User: The target is 5-formyltetrahydrofolate cyclo-ligase from Bacillota.

Target sequence: MIEKRNALTYREVQNLSEEIFKNFLNSDLTMYESYMVYMPIKNETDTYLLIDYLLNTGKQVSVPYIDKKNKLVPVLIEKNTVYKKDTFGINIPEQIQIVSPDLLDVIFVPGVAFDISGNRVGYGRGYYDAFLKDLHCITCAWCYDFQIIDKIPDVSPADVRIKRFL

Starting binder: MFEHLSKAQRAVLHRFFRRPYDAVVPLVEAYAEMREYVEEEPEESGATPEEAEVIDETYYALKAIGRGLHRLIIAVQ

Folding the sequences together gives this model.
Amino acid sequence: MIEKRNALTYREVQNLSEEIFKNFLNSDLTMYESYMVYMPIKNETDTYLLIDYLLNTGKQVSVPYIDKKNKLVPVLIEKNTVYKKDTFGINIPEQIQIVSPDLLDVIFVPGVAFDISGNRVGYGRGYYDAFLKDLHCITCAWCYDFQIIDKIPDVSPADVRIKRFL
Amino acid sequence: MFEHLSKAQRAVLHRFFRRPYDAVVPLVEAYAEMREYVEEEPEESGATPEEAEVIDETYYALKAIGRGLHRLIIAVQ
């Protein structure tokens, strides 16, 4: 899975990401008010078209931030937000304004692989599983079609399933 | 917004907005559990479609209040 993603050229990443964004625009997910969107690294599915669209249409947008307790929290962004890179190379806002996760409507979730039942393989740190555990909002994969497989083996009962695909 | 206020005035408003914000967030959380139960277990809960719709509308109204209060808090920081 990671090998296929790493083999993508810059243009392939952009073209595939544009297709996912178009699917979002044609979905009922556009009708919500507060969104959390991951910041892409390496050849992850690009989210910048999504972020730009949401900000330009007046939506509340948050990005993931790993706090001092090593927990994922959503941090507000705006059109003029100034960013810096964290220790993992992920863009984070210089000013931290934490949004209550219970007020989010839609969370776009990254991953290495997803299955048809909504199970997800992350990057091995469990940040999203811990973050999503007690949340009730819509969770949606933001991933390439080839990252969606029939079945992920060895799923823990404690792992959180995502609700939507594009 | 509130740019004409002094630091002391903004600090007072910040505390004034924070209290209702802190009350609404746990209300949203508790309501979300009930809403999810009604949506996923319709026969067990016994809620009619009309009752489920009101519950859903109330859930999103509570979230909108919380987001509005959060915007007010940010504006006076």
């Amino acid at each position: 899975m990671i090998e296929k993603r790493n083999a993508l050229t810059y243009r392939e990443v952009q073209n595939l990401s544009e297709e996912i964004f178009k699917n979002f625009l044609n979905s009922d997910l556009t009708m919500y008010e507060s969104y959390m969107v991951y910041m892409p690294i390496k050849n992850e599915t690009d989210t910048y078209l999504l972020i730009d669209y949401l900000l330009n249409t007046g939506k509340q947008v948050s990005v993931p931030y790993i706090d001092k307790k090593n927990k994922l929290v959503p941090v507000l962004i705006e059109k003029n937000t100034v960013y810096k890179k964290d220790t993992f190379g992920i863009n984070i806002p210089e000013q931290i304004q934490i949004v209550s996760p219970d007020l989010l409507d839609v969370i776009f979730v990254p991953g290495v692989a997803f299955d048809i039942s909504g199970n997800r393989v992350g990057y091995g740190r469990g940040y999203y599983d811990a973050f999503l555990k007690d949340l009730h909002c819509i969770t949606c994969a933001w991933c390439y079609d080839f990252q969606i497989i029939d079945k992920i083996p060895d799923v823990s009962p404690a792992d959180v399933r995502i609700k939507r695909f594009l | 917004m509130f740019e004409h206020l002094s630091k002391a005035q903004r600090a007072v408003l910040h505390r004034f907005f924070r209290r209702p914000y802190d009350a609404v967030v746990p209300l949203v959380e508790a309501y979300a559990e009930m809403r999810e139960y009604v949506e996923e277990e319709p026969e067990e809960s016994g809620a009619t479609p009309e009752e489920a719709e009101v519950i859903d509308e109330t859930y999103y109204a509570l979230k909108a209040i919380g987001r509005g209060l959060h915007r007010l808090i940010i504006a006076v920081q």

All structures and binding effects here are predictions, obtained by evaluating modelled interfaces rather than by measurement.

The first mutant changes the binder's glutamate 36 to lysine and tyrosine 60 to leucine. How does it fare?

Model: Predicted affinity is far lower than for the starting design. In helix 1, Glu36 hydrogen-bonds to the target's His136 and forms a salt bridge with its Lys163, whereas Lys36 only grazes His136. In helix 2, Leu60 loses the tyrosine's packing against the target's Tyr32. Either the charge reversal or the missing ring could be responsible.

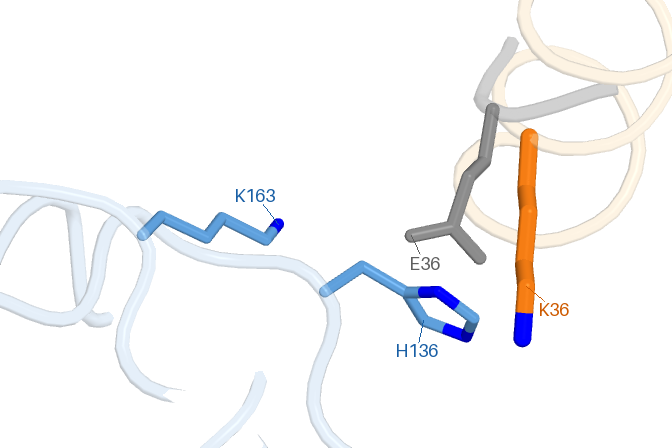
Glutamate 36 to lysine near the target's His136 and Lys163, with the old side chain gray, the new one orange and target residues blue. Only one of the repeated predictions is pictured each time, with dashes for its possible hydrogen bonds; a bond that most other predictions lack is treated as absent in the text.

User: What about alanine 32 to isoleucine with glutamate 33 to arginine?

Model: The calculation strongly disfavors this pair and yields no reliable binding pose. In the starting design, the binder's Ala32 rests against the target's His136, which the binder's Glu33 only brushes. A branched isoleucine may not fit there, though the arginine could also be the problem.

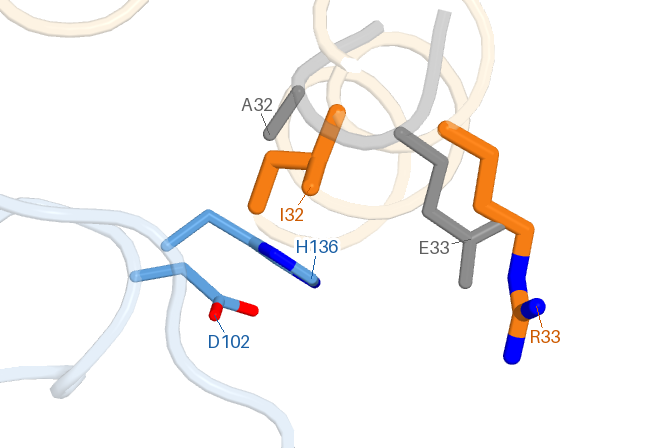
Alanine 32 to isoleucine and glutamate 33 to arginine, with the target's Asp102 and His136.

User: And arginine 18 to glutamate with valine 25 to leucine?

Model: Predicted affinity increases, and this mutant becomes the working design. Val25 in helix 1 packs against the target's Ser100, and the longer leucine keeps that contact while also reaching the target's Leu103. The added hydrophobic packing is the likelier explanation, since position 18 makes no consistent contact with either side chain, but the edits are not separated.

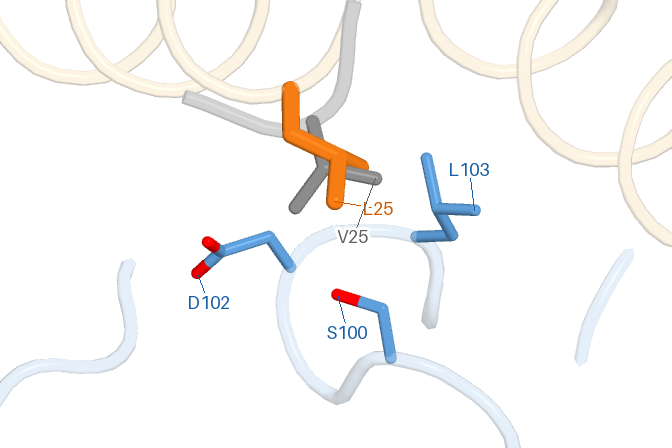
Valine 25 to leucine, with the target's Ser100, Asp102 and Leu103.

User: In helix 2, what happens with arginine 67 to lysine and histidine 70 to phenylalanine?

Model: The mutant underperforms the working design in silico. Lys67 keeps the salt bridge to the target's Asp105 but loses arginine's contact with Gln60 and its hydrogen bond to the Leu103 backbone. Phe70 gives up a hydrogen bond to the target's Ile98 backbone and packs against Leu76, Ile98 and Val99. That greasy patch should suit a phenyl ring, so the lysine may be the costlier edit.

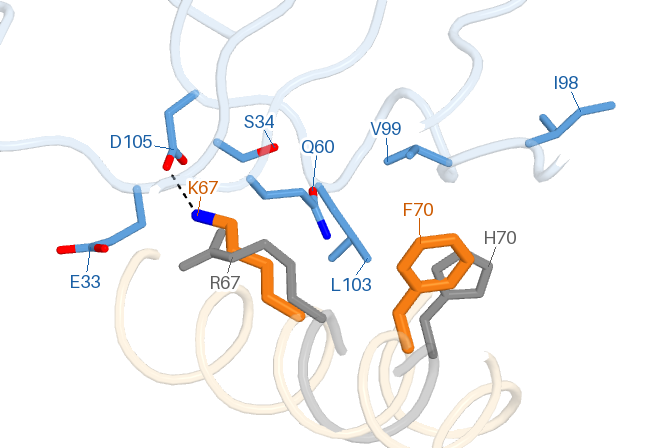
Arginine 67 to lysine and histidine 70 to phenylalanine, with target residues including Gln60, Ile98, Val99 and Asp105.

User: How does alanine 32 to histidine do alongside tyrosine 60 to isoleucine?

Model: Predicted affinity decreases sharply, and the model cannot place the binder with confidence. Histidine needs far more room than Ala32 beside the target's His136, while isoleucine removes the ring that lies against the target's Tyr32 and Asp105. Crowding and lost packing are both plausible causes.

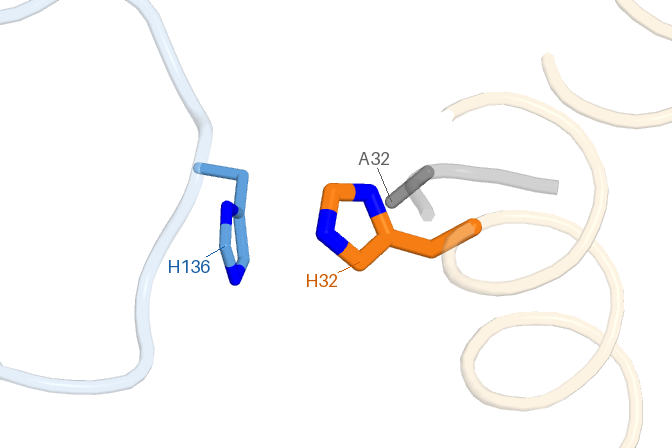
Alanine 32 to histidine beside the target's His136.

User: Suppose the edits are tyrosine 21 to serine and leucine 25 to glutamate?

Model: Predicted affinity is much lower. Both original side chains cover the target's Leu103. Ser21 makes no lasting contact, and Glu25 replaces hydrophobic packing with a negative charge close to the target's Asp102, which probably repels it. Farther along the interface, the binder's His70 also loses its contacts with the target's Ile98 and Val99.

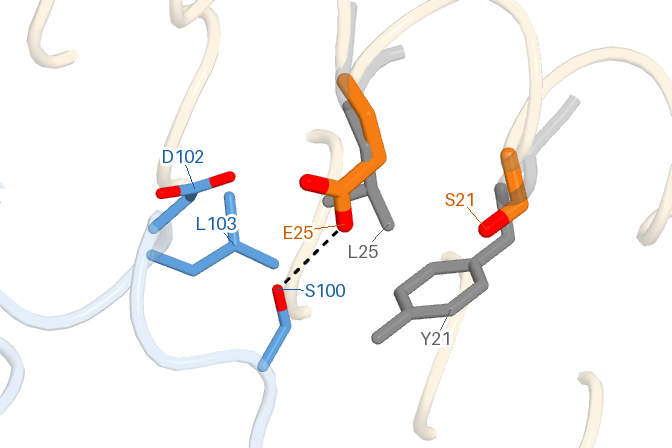
Leucine 25 to glutamate and tyrosine 21 to serine, with the target's Ser100, Asp102 and Leu103.

User: What comes of lysine 63 to glutamate with arginine 67 to lysine?

Model: This mutant underperforms badly in silico, with no dependable pose. In the working design, both helix 2 residues form salt bridges with the target's Asp105, and Lys63 also hydrogen-bonds to the target's Leu104 backbone. Glutamate cannot donate that bond and would face a like charge. Lys67 still allowed a pose earlier, which points toward Glu63 as the greater disruption.

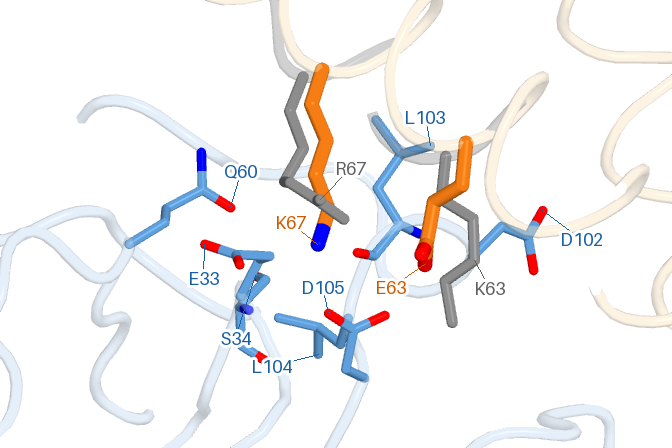
Arginine 67 to lysine and lysine 63 to glutamate, overlaid on the working design's pose, with target residues including Leu103, Leu104 and Asp105.

User: And alanine 32 to leucine together with arginine 67 to alanine?

Model: It is heavily disfavored by the calculation, and no convincing complex emerges. Alanine cannot supply Arg67's salt bridge to the target's Asp105 or reach as far to pack against Ser34, Gln60 and Leu103. Leucine again adds bulk beside the target's His136. Every enlargement of Ala32 so far has lost the pose, though always with a second edit present.

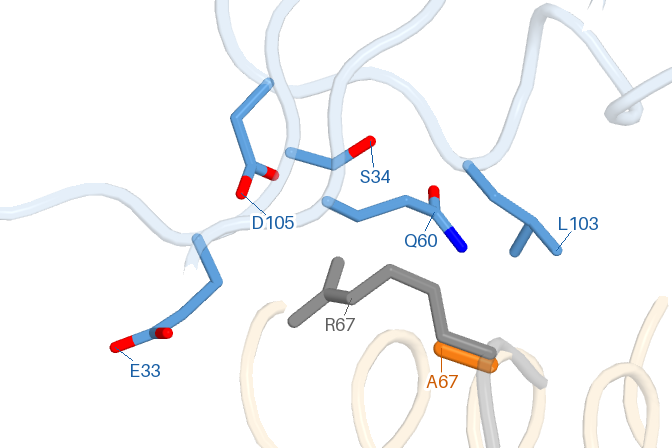
Arginine 67 to alanine, overlaid on the working design's pose, with the target's Glu33, Ser34, Gln60, Leu103 and Asp105.

User: What about alanine 32 to glycine and glutamate 36 to aspartate?

Model: Predicted affinity is essentially unchanged, so the working design stays as it is. Gly32 hardly contacts the target's His136, but Asp36 preserves the hydrogen bond and packing there. The binder's Glu33 now also leans on His136, and its Arg35 hydrogen-bonds to that residue's backbone, perhaps compensating for the lost methyl group.

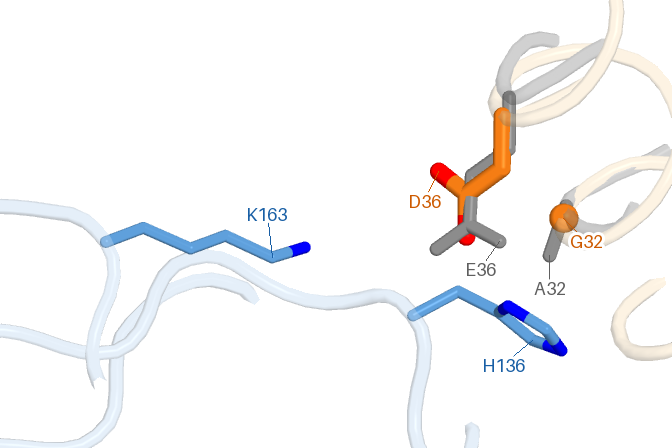
Glutamate 36 to aspartate and alanine 32 to glycine, with the target's His136 and Lys163.

User: How do tyrosine 21 to methionine and isoleucine 74 to valine compare?

Model: Predicted affinity decreases. Met21 only skims the target's Leu103, where the tyrosine packs, while Val74 in helix 2 retains isoleucine's contact with the target's Gln97. The binder's Arg67 also loses its contacts with the target's Ser34 and Leu103 and gains one with Glu33. Poorer coverage of Leu103 may explain the drop.

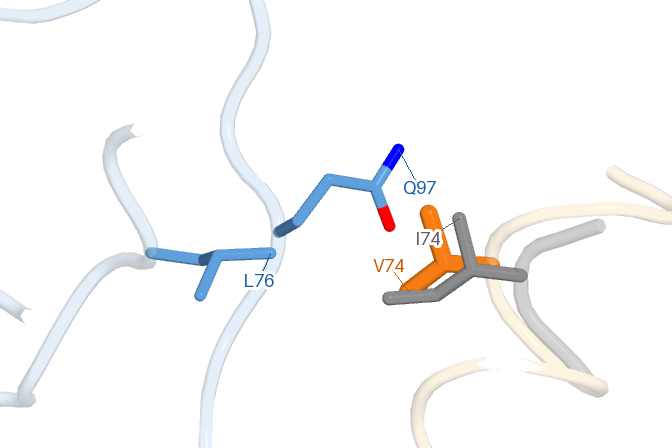
Isoleucine 74 to valine, with the target's Leu76 and Gln97.

User: What if tyrosine 21 to phenylalanine is paired with tyrosine 59 to phenylalanine?

Model: The calculation disfavors this mutant. Phe21 still packs against the target's Leu103, and position 59 in helix 2 loses only a marginal contact with the target's His136. Elsewhere, the binder's Leu25 slips off the target's Ser100 and its His70 off Val99. The contacts do not clearly show why either hydroxyl would matter.

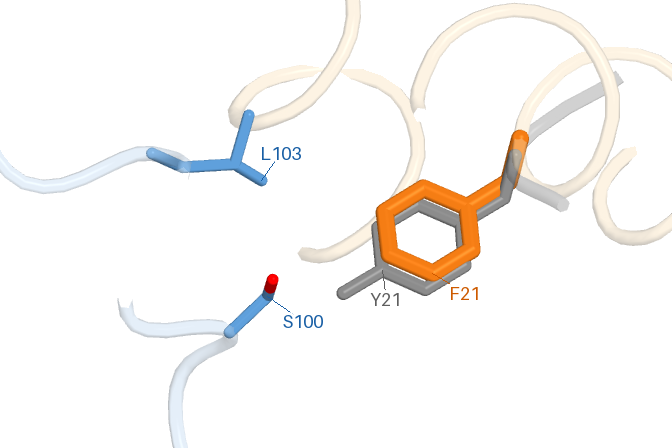
Tyrosine 21 to phenylalanine, with the target's Ser100 and Leu103.

User: What is the result of glutamate 36 to aspartate with histidine 70 to phenylalanine?

Model: It outperforms the working design in silico, and both edits are carried forward. Asp36 keeps the hydrogen bond to the target's His136. Phe70 trades histidine's backbone hydrogen bond for broader packing across the target's Leu76, Gln97, Ile98 and Val99, while the binder's Arg67 loses its bond to the Leu103 backbone.

Since Asp36 appeared in a neutral mutant, the phenyl ring is the likelier source of the gain. That would also fit Lys67 being the liability when it accompanied Phe70, though none of these edits is tested alone.

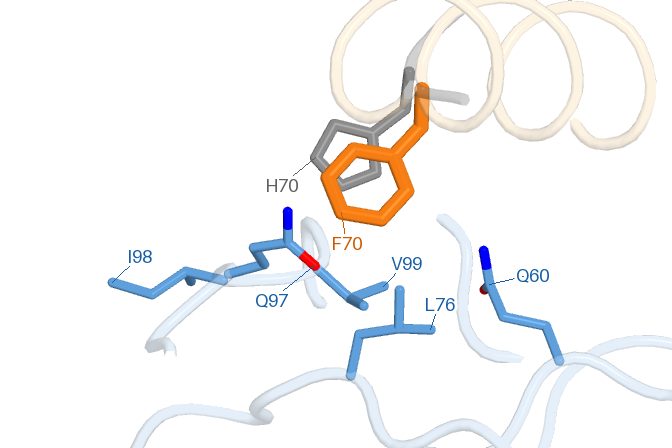
Histidine 70 to phenylalanine, with the target's Gln60, Leu76, Gln97, Ile98 and Val99.

User: And tyrosine 60 to phenylalanine with lysine 63 to arginine?

Model: Predicted affinity is far lower, with no trustworthy pose, although both edits are conservative. Lys63 packs against the target's Leu103 while bonding to the Leu104 backbone and Asp105, an arrangement that arginine's broader tip may not fit. Phe60 keeps a ring that could meet the target's Tyr32, but the missing hydroxyl cannot be ruled out as a cause.

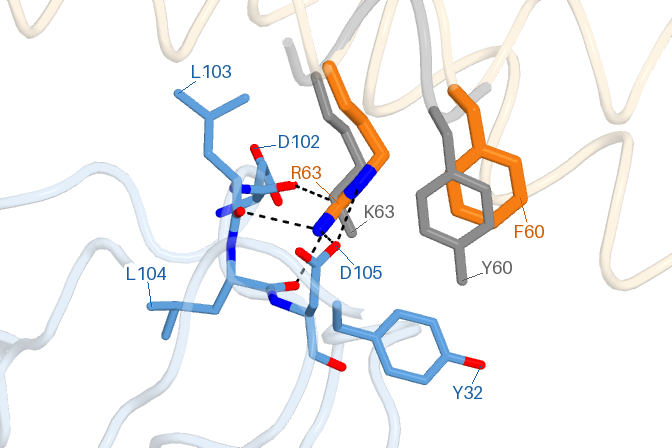
Lysine 63 to arginine and tyrosine 60 to phenylalanine, with target residues including Tyr32, Leu104 and Asp105.

User: How about leucine 25 to valine and lysine 63 to tryptophan?

Model: The mutant falls far behind in silico, and its placement on the target is uncertain. Valine presumably gives up leucine's reach to the target's Leu103, but the starting design docks with Val25. Suspicion therefore falls mainly on Trp63, which is bulky and has no charge to pair with the target's Asp105.

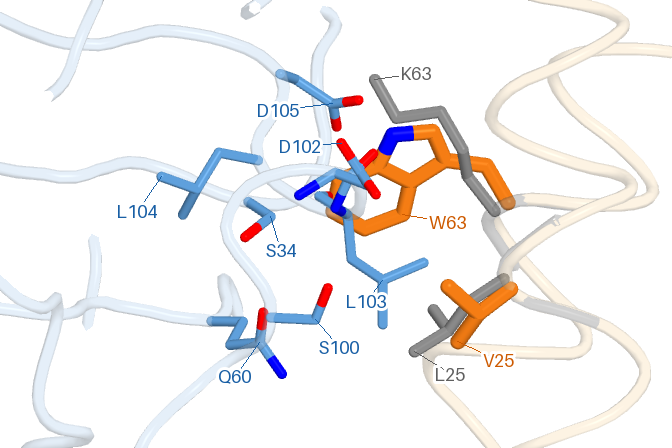
Lysine 63 to tryptophan and leucine 25 to valine, overlaid on the working design's pose, with target residues including Ser100, Leu103 and Asp105.

User: What happens with proline 26 to glutamate and glutamate 29 to arginine?

Model: Predicted affinity is higher, making this the working design. Glu29 in helix 1 holds a negative charge near the target's Asp102, whereas Arg29 packs against it and forms a salt bridge. Turning repulsion into attraction probably helps. Position 26 has no stable target contact before or after, though removing a proline could also steady the helix.

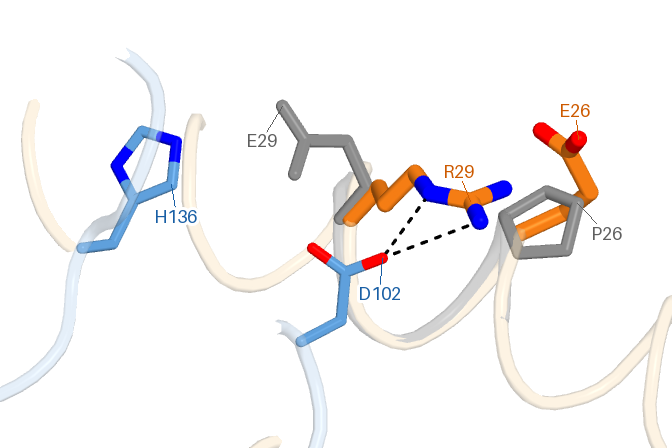
Glutamate 29 to arginine and proline 26 to glutamate, with the target's Asp102 and His136.

User: Which design is best overall, and what does this target want from a binder?

Model: That last mutant is best, with a confidently modelled interface and far higher predicted affinity than the starting design. It carries Glu18, Leu25, Glu26, Arg29, Asp36 and Phe70.

Final binder: MFEHLSKAQRAVLHRFFERPYDAVLELVRAYAEMRDYVEEEPEESGATPEEAEVIDETYYALKAIGRGLFRLIIAVQ

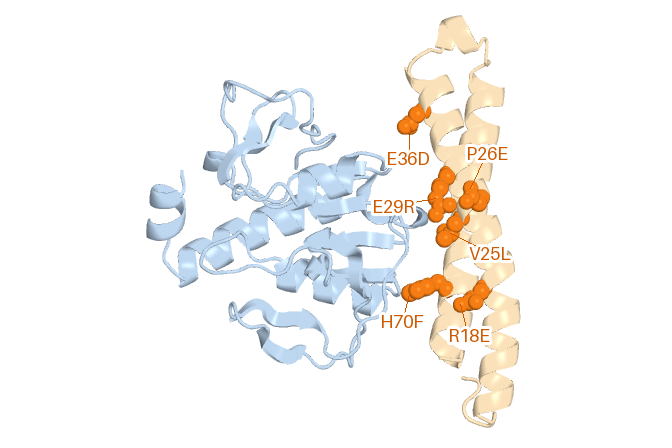
The whole final complex, with the target pale blue, the binder pale orange and side chains that differ from the start as orange spheres.

The predictions favor positive charges facing the target's aspartates: the binder's Arg29 at Asp102, and its Lys63 and Arg67 at Asp105. They also favor hydrophobic coverage, with the binder's Tyr21 and Leu25 over the target's Leu103, Phe70 on the Leu76, Ile98 and Val99 patch, and Tyr60 against Tyr32. Beside the target's His136, they prefer a small residue at binder position 32 and an acidic hydrogen-bond acceptor at 36.

Because the edits come in pairs, individual preferences remain inferences. The calculations argue against acidic side chains near Asp102 or Asp105, bulk at binder position 32 and lysine at 36. Every mutant replacing the binder's Tyr21, Tyr60, Lys63 or Arg67 is disfavored, even when the substitution looks conservative.